Side-chain replacements in a minibinder against a Halieaceae carrier domain-containing protein

The target is a carrier domain-containing protein from Halieaceae, possibly one domain of it, with the sequence: MDIQSDVIAILQSTLGIPAGSIAAHPDTRILGAIPEMDSMSVVGILASLEEQYGITVDDDEIDADVFATVGSLTAFVAAKLD

The starting minibinder has the sequence: SPPPTLKELALAVLRPIAPPIPAYYAAEAEAAGEGGTEAAEIRRFNKTLKALFRNYKKIKKELRKLLQ

Predicted complex (target, then binder):
Amino acid sequence: MDIQSDVIAILQSTLGIPAGSIAAHPDTRILGAIPEMDSMSVVGILASLEEQYGITVDDDEIDADVFATVGSLTAFVAAKLD
Amino acid sequence: SPPPTLKELALAVLRPIAPPIPAYYAAEAEAAGEGGTEAAEIRRFNKTLKALFRNYKKIKKELRKLLQ
Repeated sequence: MDIQSDVIAILQSTLGIPAGSIAAHPDTRILGAIPEMDSMSVVGILASLEEQYGITVDDDEIDADVFATVGSLTAFVAAKLD
Repeated sequence: SPPPTLKELALAVLRPIAPPIPAYYAAEAEAAGEGGTEAAEIRRFNKTLKALFRNYKKIKKELRKLLQ
């Protein structure tokens, strides 16, 4: 399964915005650019990624820079799966 | 309707106690440059995110005990 596509689906689902709202490109900005994003959304996205992939995210791994773009969040998930 | 998952319950408990921190920081921080004030705001936001996720995990763990 494509990690980027999963990340985009989780973003749209968590934020309550329609499919296709987020451009499927690594440079697409998230935090600071998507108005629905807030601190609770970040937690909800991480919670959904943990369930989707069966991974554990520790609080010391959390940084707003991870949520800068679709690419940065995709890379974070990919690193947890490696 | 289907019952809420453990994740959904934990997030619902967490939401009212989450601090009202603006999510709209990144564009203004980039525009303001590398100033100390902007770095401090990012650090404070990161601290809040870490605390919220830690509380989410704790709430989920406690709910699991109550629902077993």

None of these binders has been made or assayed, so all structures and outcomes are computed predictions.

Trial 1 makes the replacement Phe53→Leu in the binder's second helix, and predicted affinity stays about the same. The phenyl ring lies against target Leu46, Glu50, Val57 and Ile62, whereas the smaller leucine meets target Val57 and Asp59. Nearby, binder Lys50 gains a hydrogen bond to the backbone of target Asp59, and binder Asn46 loses one to target Asp63. An aromatic ring seems dispensable here. The starting design remains the parent, the best design so far, on which the next trial is built.

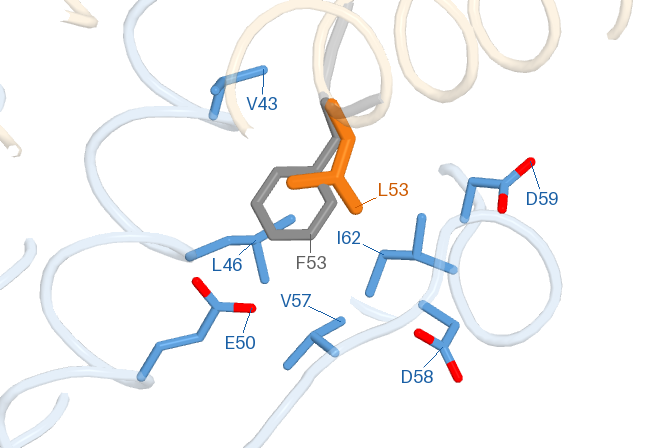
Phe53→Leu, with the old side chain in gray, the new one in orange and target residues, including Leu46, Val57, Asp59 and Ile62, in blue. Here and below, any dashes link polar atoms that lie close in one sampled model; the text counts only contacts that most of the models share.

Trial 2 combines Ala10→Ser + Pro22→Thr + Phe53→Leu, and the design ranks better. Binder positions 10 and 22, in the first helix, have no lasting contact with the target before or after. Leu53 sits as in trial 1, and binder Phe45 now also reaches target Asp38 and Ser39, while some other contacts fade. Since Leu53 alone is neutral, the gain probably involves one or both first-helix replacements, though the contacts do not show how. All three are carried forward in the new parent.

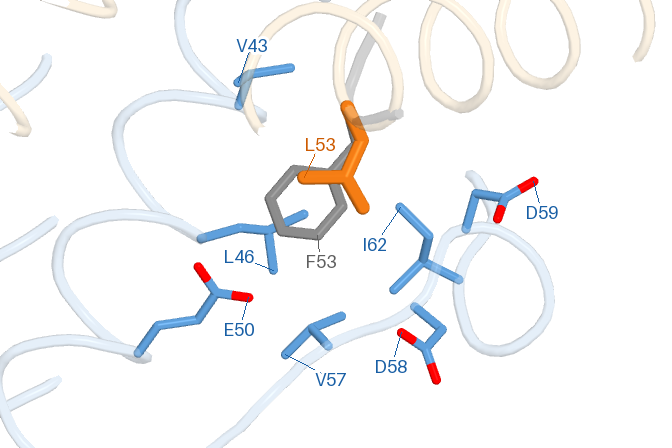
Phe53→Leu beside target Leu46, Glu50, Val57, Asp59 and Ile62.

Trial 3, Asn55→Glu, leaves the ranking essentially unchanged. Neither side chain at this second-helix position engages the target, which may be why the added charge matters little. Target Ser39 exchanges its contact with binder Ile21 for one with binder Thr48. The parent is kept.

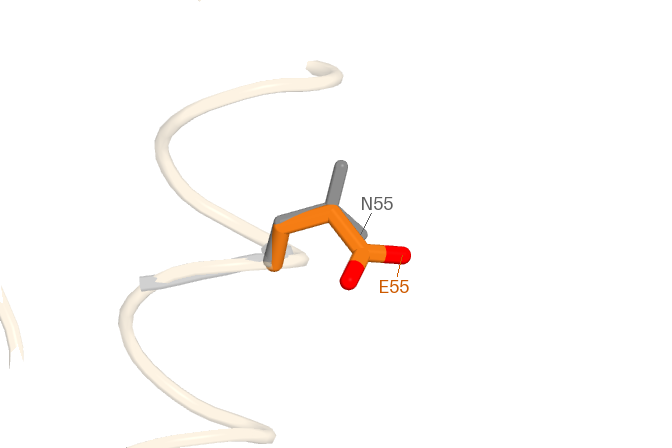
Asn55→Glu, with no target residue near enough to be drawn.

In trial 4, Leu53→Phe + Arg54→Lys + Tyr56→Leu, predicted affinity decreases sharply. Phe53 regains a broad nonpolar footprint, but Lys54 only grazes target Asp59, with which arginine forms a salt bridge. Leu56 keeps the tyrosine's contact with target Val43 but not with Ala47. Binder Lys50 also loses its hydrogen bonds to the target backbone. As phenylalanine and leucine are interchangeable in trial 1, positions 54 and 56 are the likelier causes, although neither is tested alone. The parent stands.

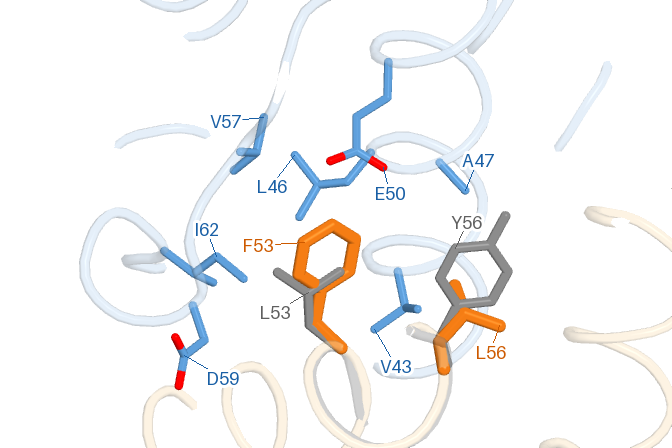
Leu53→Phe + Tyr56→Leu among target Val43, Leu46, Ala47, Val57 and Ile62.

Trial 5 introduces Leu11→Phe + Ile21→Val + Arg54→Glu and ranks far worse than the parent. In the first helix, Phe11 adds target Val43 to the leucine's contacts with Met40 and Gly44, while the shorter Val21 keeps target Asp38 but lets go of Ser39 and Met40. Glu54 turns the salt bridge with target Asp59 into a meeting of negative charges, and binder Lys50 again loses its backbone hydrogen bonds. Repulsion is a plausible cause, but the other replacements may share the blame.

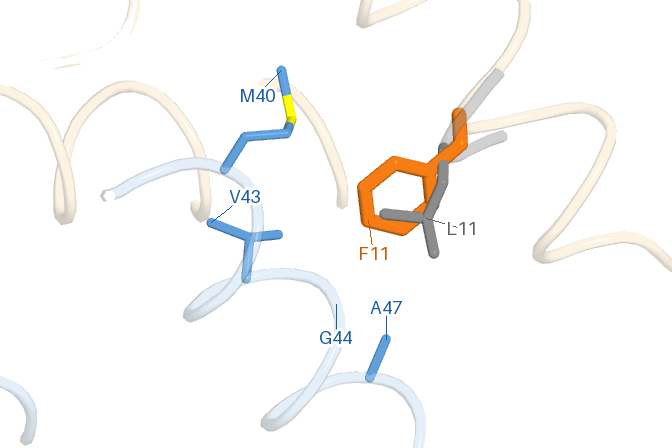
Leu11→Phe next to target Met40, Val43, Gly44 and Ala47.

With Leu66→Lys in trial 6, the design is about as likely to bind as the parent, by the model. This position near the end of the second helix stays clear of the target with either side chain. Binder Arg15 loses its contact with target Met40 at no evident cost, and the replacement is not retained.

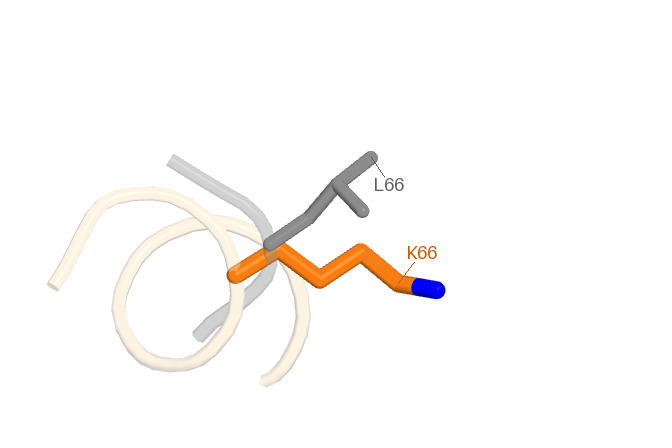
Leu66→Lys, with no target residue within drawing range.

Trial 7 makes Tyr24→Ala + Lys50→Glu + Lys57→Glu, and predicted affinity decreases greatly. Ala24 lacks the ring that rests on target Leu31 and Gly32. Binder Glu50 still touches target Asp59, but a carboxylate cannot donate the hydrogen bonds that lysine gives to the backbone of target Asp59 and Ile62. Binder Glu57 gives up a salt bridge to target Glu50 and a hydrogen bond to the backbone of target Val57, and lies near the like charges of target Glu50 and Asp58. This trial alone cannot say which change matters, and none is kept.

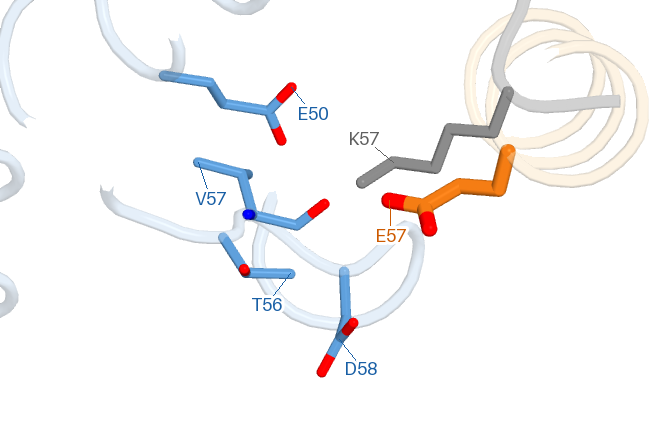
Lys57→Glu near target Glu50, Thr56, Val57 and Asp58.

Trial 8, Phe45→Lys + Asn46→Ile + Leu52→Glu, is much less likely to bind, by the model. In the parent, Phe45 lies among target Leu31, Asp38, Ser39 and Ala64, Asn46 hydrogen-bonds to the backbone of target Ala64, and Leu52 covers target Ser39 and Val43. The variant cannot be placed reliably on the target, so its contacts are unknown. Burying a charge means stripping away its water, so putting charges at two packing positions while removing a hydrogen-bonding amide plausibly undoes the interface.

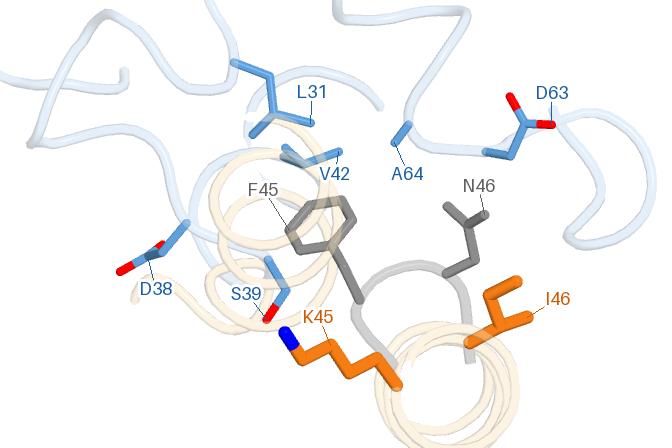
Phe45→Lys + Asn46→Ile, laid onto the parent's pose, with target Leu31, Asp38, Ser39, Asp63 and Ala64.

Trial 9 tries Tyr24→Trp + Ala26→Asp + Leu53→Trp and ranks about level with the parent. Trp24 keeps target Leu31 and trades Gly32 for Ala64, while Asp26 loses the alanine's faint contact with target Gly32. Trp53 spreads over target Val43, Leu46, Ala47, Glu50, Val57, Asp59 and Ile62, and hydrogen-bonds to the Val57 backbone. There is evidently room for a large ring, yet the wider footprint brings no net gain in this combination. The parent is unchanged.

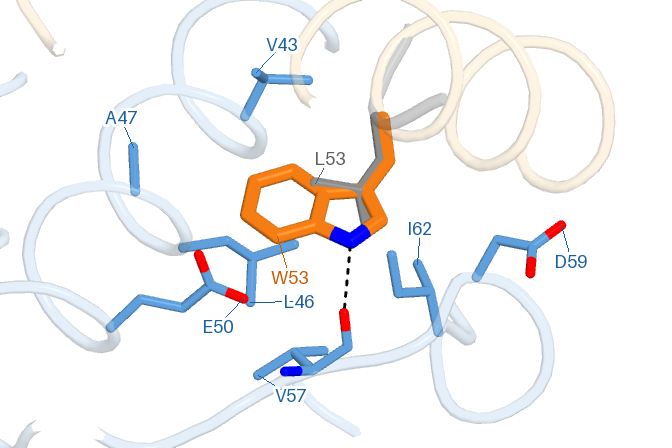
Leu53→Trp amid target Val43, Leu46, Ala47, Glu50, Val57, Asp59 and Ile62.

For trial 10, Arg15→Val + Leu53→Phe + Lys57→Leu, the result is a large decrease in predicted affinity. Val15 scarcely reaches target Met40, against which the long arginine lies. Leu57 cannot make the lysine's polar contacts, although binder Lys60 takes over the salt bridge with target Glu50. Phe53 packs broadly, but binder Lys50 loses its hold on target Asp59. Extra packing at position 53 again fails to rescue a variant, and the loss cannot be assigned to one replacement.

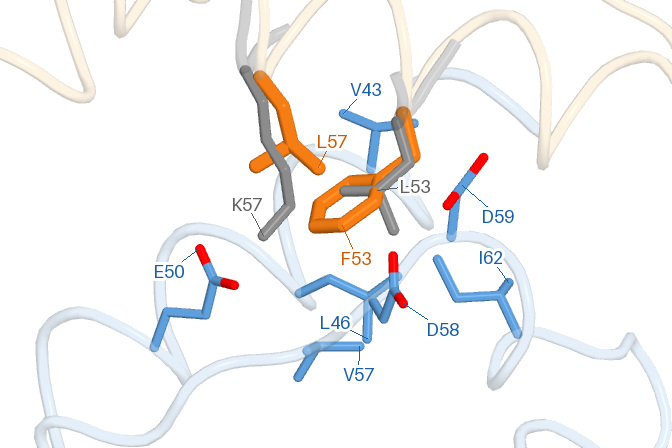
Leu53→Phe + Lys57→Leu with target Leu46, Glu50, Val57, Asp59 and Ile62.

Trial 11 brings in Tyr25→Phe + Leu49→Asn + Leu53→Ile, and the variant ranks much worse. Binder position 25 goes from brushing target Gly32 to no stable contact, and Ile53 stays engaged, on target Leu46, Asp59 and Ile62. Leu49 in the parent spans target Val42, Ile62 and Asp63, but Asn49 retains only Val42, and binder Phe45 slips off target Asp38 and Ser39. A polar amide in this central, largely nonpolar spot is the leading suspect, though it is not isolated.

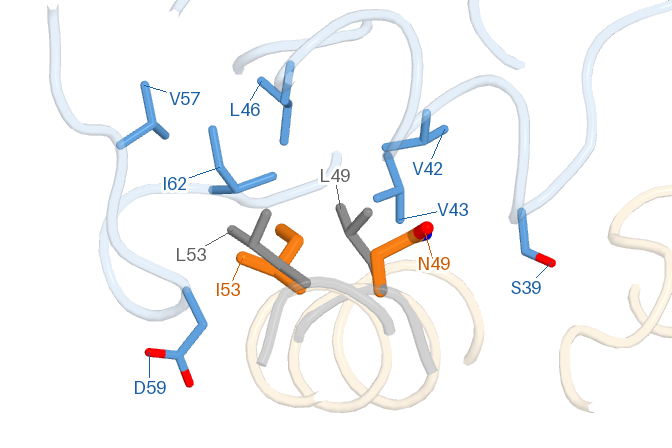
Leu49→Asn + Leu53→Ile facing target Val42, Leu46, Val57, Asp59 and Ile62.

In trial 12, Arg15→Tyr + Asn46→Gln + Leu49→Gln makes binding far less likely, by the model. No dependable bound arrangement emerges, so only the parent's contacts offer clues. The replacements alter the side chain lying on target Met40, lengthen the amide that bonds to the backbone of target Ala64, and again make binder position 49 polar. The outcome fits a need for a hydrophobic residue at 49 without proving it.

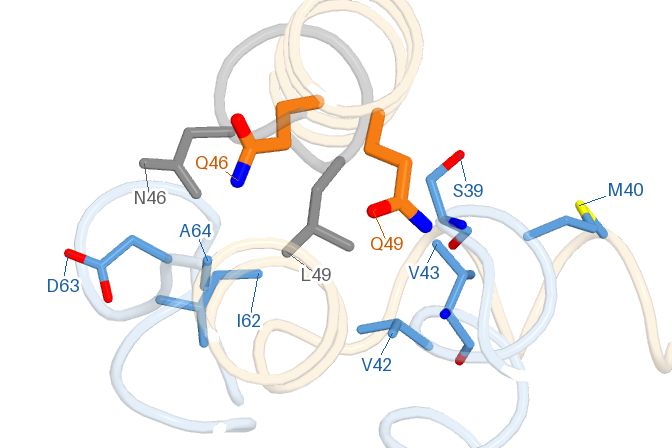
Asn46→Gln + Leu49→Gln, superimposed on the parent's pose, with target Val42, Ile62, Asp63 and Ala64.

Trial 13 is the single replacement Lys57→Arg, and predicted affinity decreases. Arginine preserves both the salt bridge with target Glu50 and the hydrogen bond to the backbone of target Val57. Elsewhere, binder Leu53 loses target Val57 and binder Ile21 loses target Ser39. The bulkier guanidinium group may disturb neighboring packing, so keeping the charge does not guarantee keeping the fit. The parent stays.

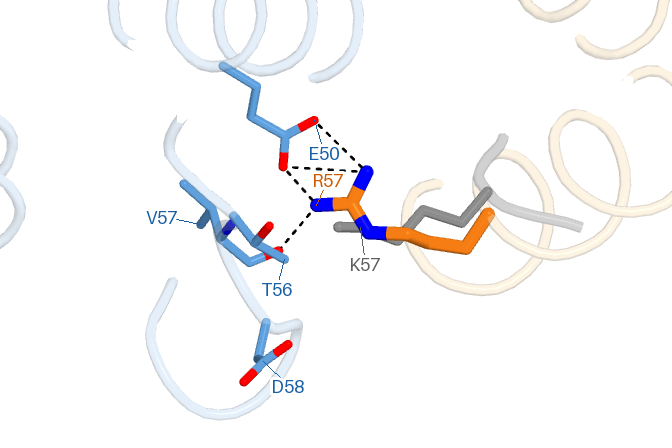
Lys57→Arg beside target Glu50, Thr56, Val57 and Asp58.

Trial 14, Asn46→Gln + Lys50→Arg + Leu53→Glu, ranks far worse. Its position on the target is too uncertain for contacts to be read. In the parent, Asn46 and Lys50 both hydrogen-bond to the target backbone, an interaction sensitive to side-chain length and shape. Glu53 would also put a negative charge where leucine meets target Val57 and the acidic Asp59. Any of these could contribute.

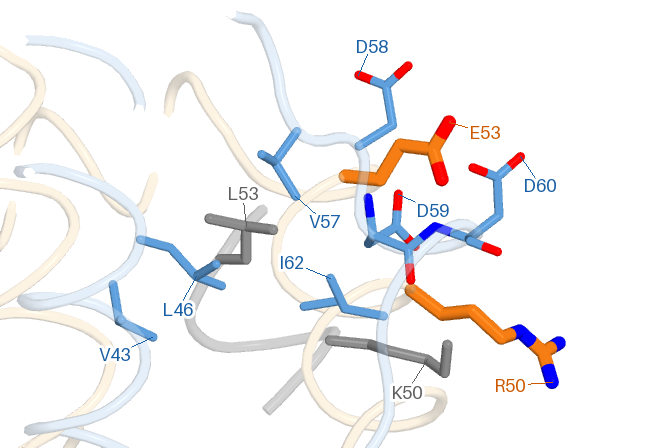
Lys50→Arg + Leu53→Glu, placed on the parent's pose, with target Leu46, Val57, Asp59, Asp60 and Ile62.

Trial 15 makes Lys57→Glu alone, and predicted affinity increases. The lysine's salt bridge and backbone hydrogen bond disappear, and the new carboxylate sits near target Glu50, which looks unfavorable. However, binder Lys60 now pairs with target Glu50, and binder Thr48 replaces Ile21 against target Ser39, while binder Tyr24 loses target Leu31. Glu57 may help orient Lys60, one helical turn away, but the same bridge appears in trial 10, so the contacts explain the gain only in part. The result suggests that the loss in trial 7 comes from Tyr24→Ala, Lys50→Glu or both. This design becomes the parent.

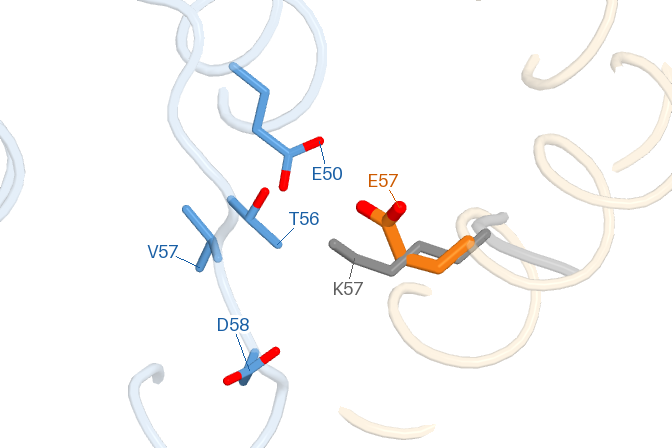
Lys57→Glu alongside target Glu50, Thr56, Val57 and Asp58.

With Ala27→Asp in trial 16, the design ranks far worse than its parent. Neither residue at this first-helix position makes a persistent contact with the target, and no contact changes elsewhere, so the contacts leave the result unexplained. Aspartate favors a helix much less than alanine does, which makes an effect on the binder's own fold one possibility.

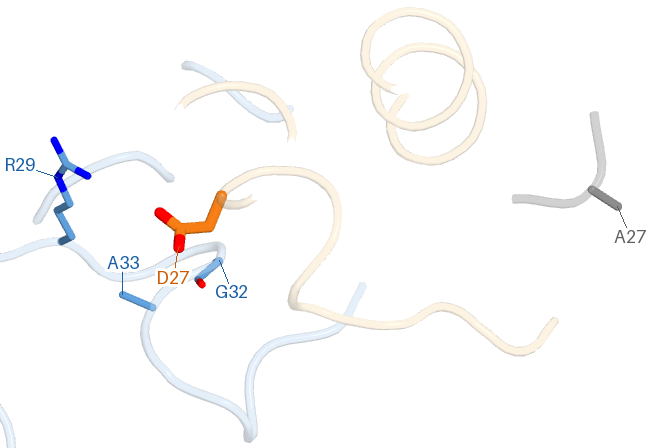
Ala27→Asp, with the parent laid onto the variant's pose, near target Arg29, Gly32 and Ala33.

Trial 17, Phe45→Leu, leaves the design much less likely to bind, by the model. The parent's ring touches target Leu31, Asp38, Ser39 and Ala64, and with leucine no trustworthy complex is predicted. Because this replacement comes alone, it suggests that hydrophobicity is not enough at position 45 and that the ring's size or flat shape matters. The same exchange is neutral at position 53, so its effect depends on the site.

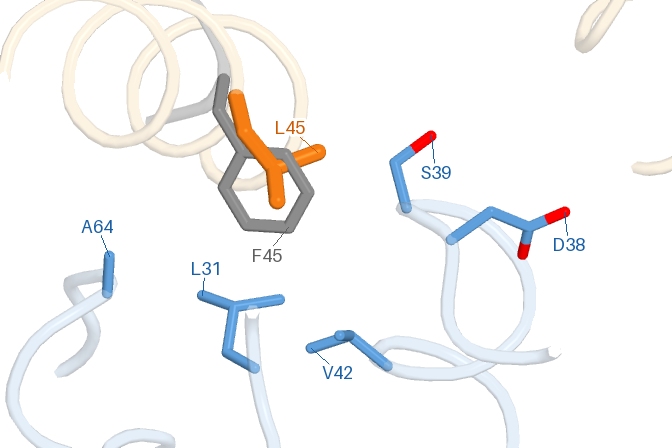
Phe45→Leu among target Leu31, Asp38, Ser39, Val42 and Ala64.

The best design overall is that of trial 15, which carries Ala10→Ser + Pro22→Thr + Phe53→Leu + Lys57→Glu. It ranks far better than the starting design, and its interface is predicted with confidence.

Its sequence is: SPPPTLKELSLAVLRPIAPPITAYYAAEAEAAGEGGTEAAEIRRFNKTLKALLRNYEKIKKELRKLLQ

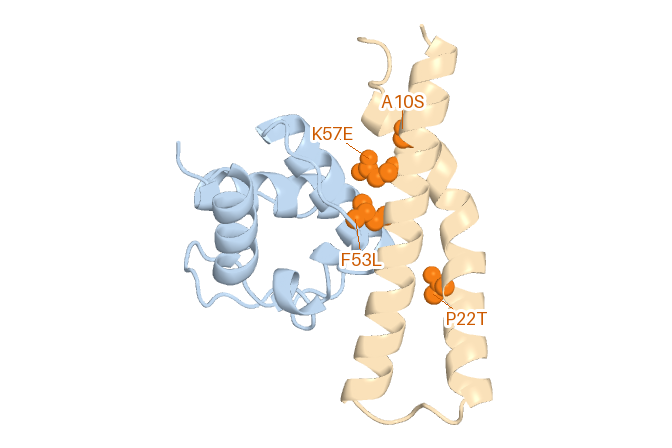
The whole final complex, with the target in pale blue, the binder in pale orange and the side chains that differ from the start as orange spheres.

The predictions favor a binder whose second helix lays nonpolar side chains along the target. The clearest preference is for phenylalanine over leucine at binder position 45. Combined replacements also point to Leu49, against target Val42 and Ile62, and more tentatively to Leu52 on target Ser39 and Tyr56 on target Val43 and Ala47. Position 53 appears to accept leucine, phenylalanine or tryptophan, with no evident reward for size. From the first helix, Leu11, Leu14 and Arg15 gather around target Met40, and Lys7 pairs with target Glu51, though none of these is tested alone.

Around that core, the favored designs keep binder Asn46 and Lys50 hydrogen-bonded to the target backbone and Arg54 paired with target Asp59. At binder position 57, glutamate ranks above lysine and lysine above arginine, with Lys60 supplying the partner for target Glu50 in the best design. The predictions disfavor leucine at 45, arginine at 57 and aspartate at 27, even though 27 makes no lasting contact. On the weaker evidence of combined replacements, they also argue against polar residues at 49, charges at 45, 52 or 53, and giving up the polar contacts of positions 46, 50 and 54.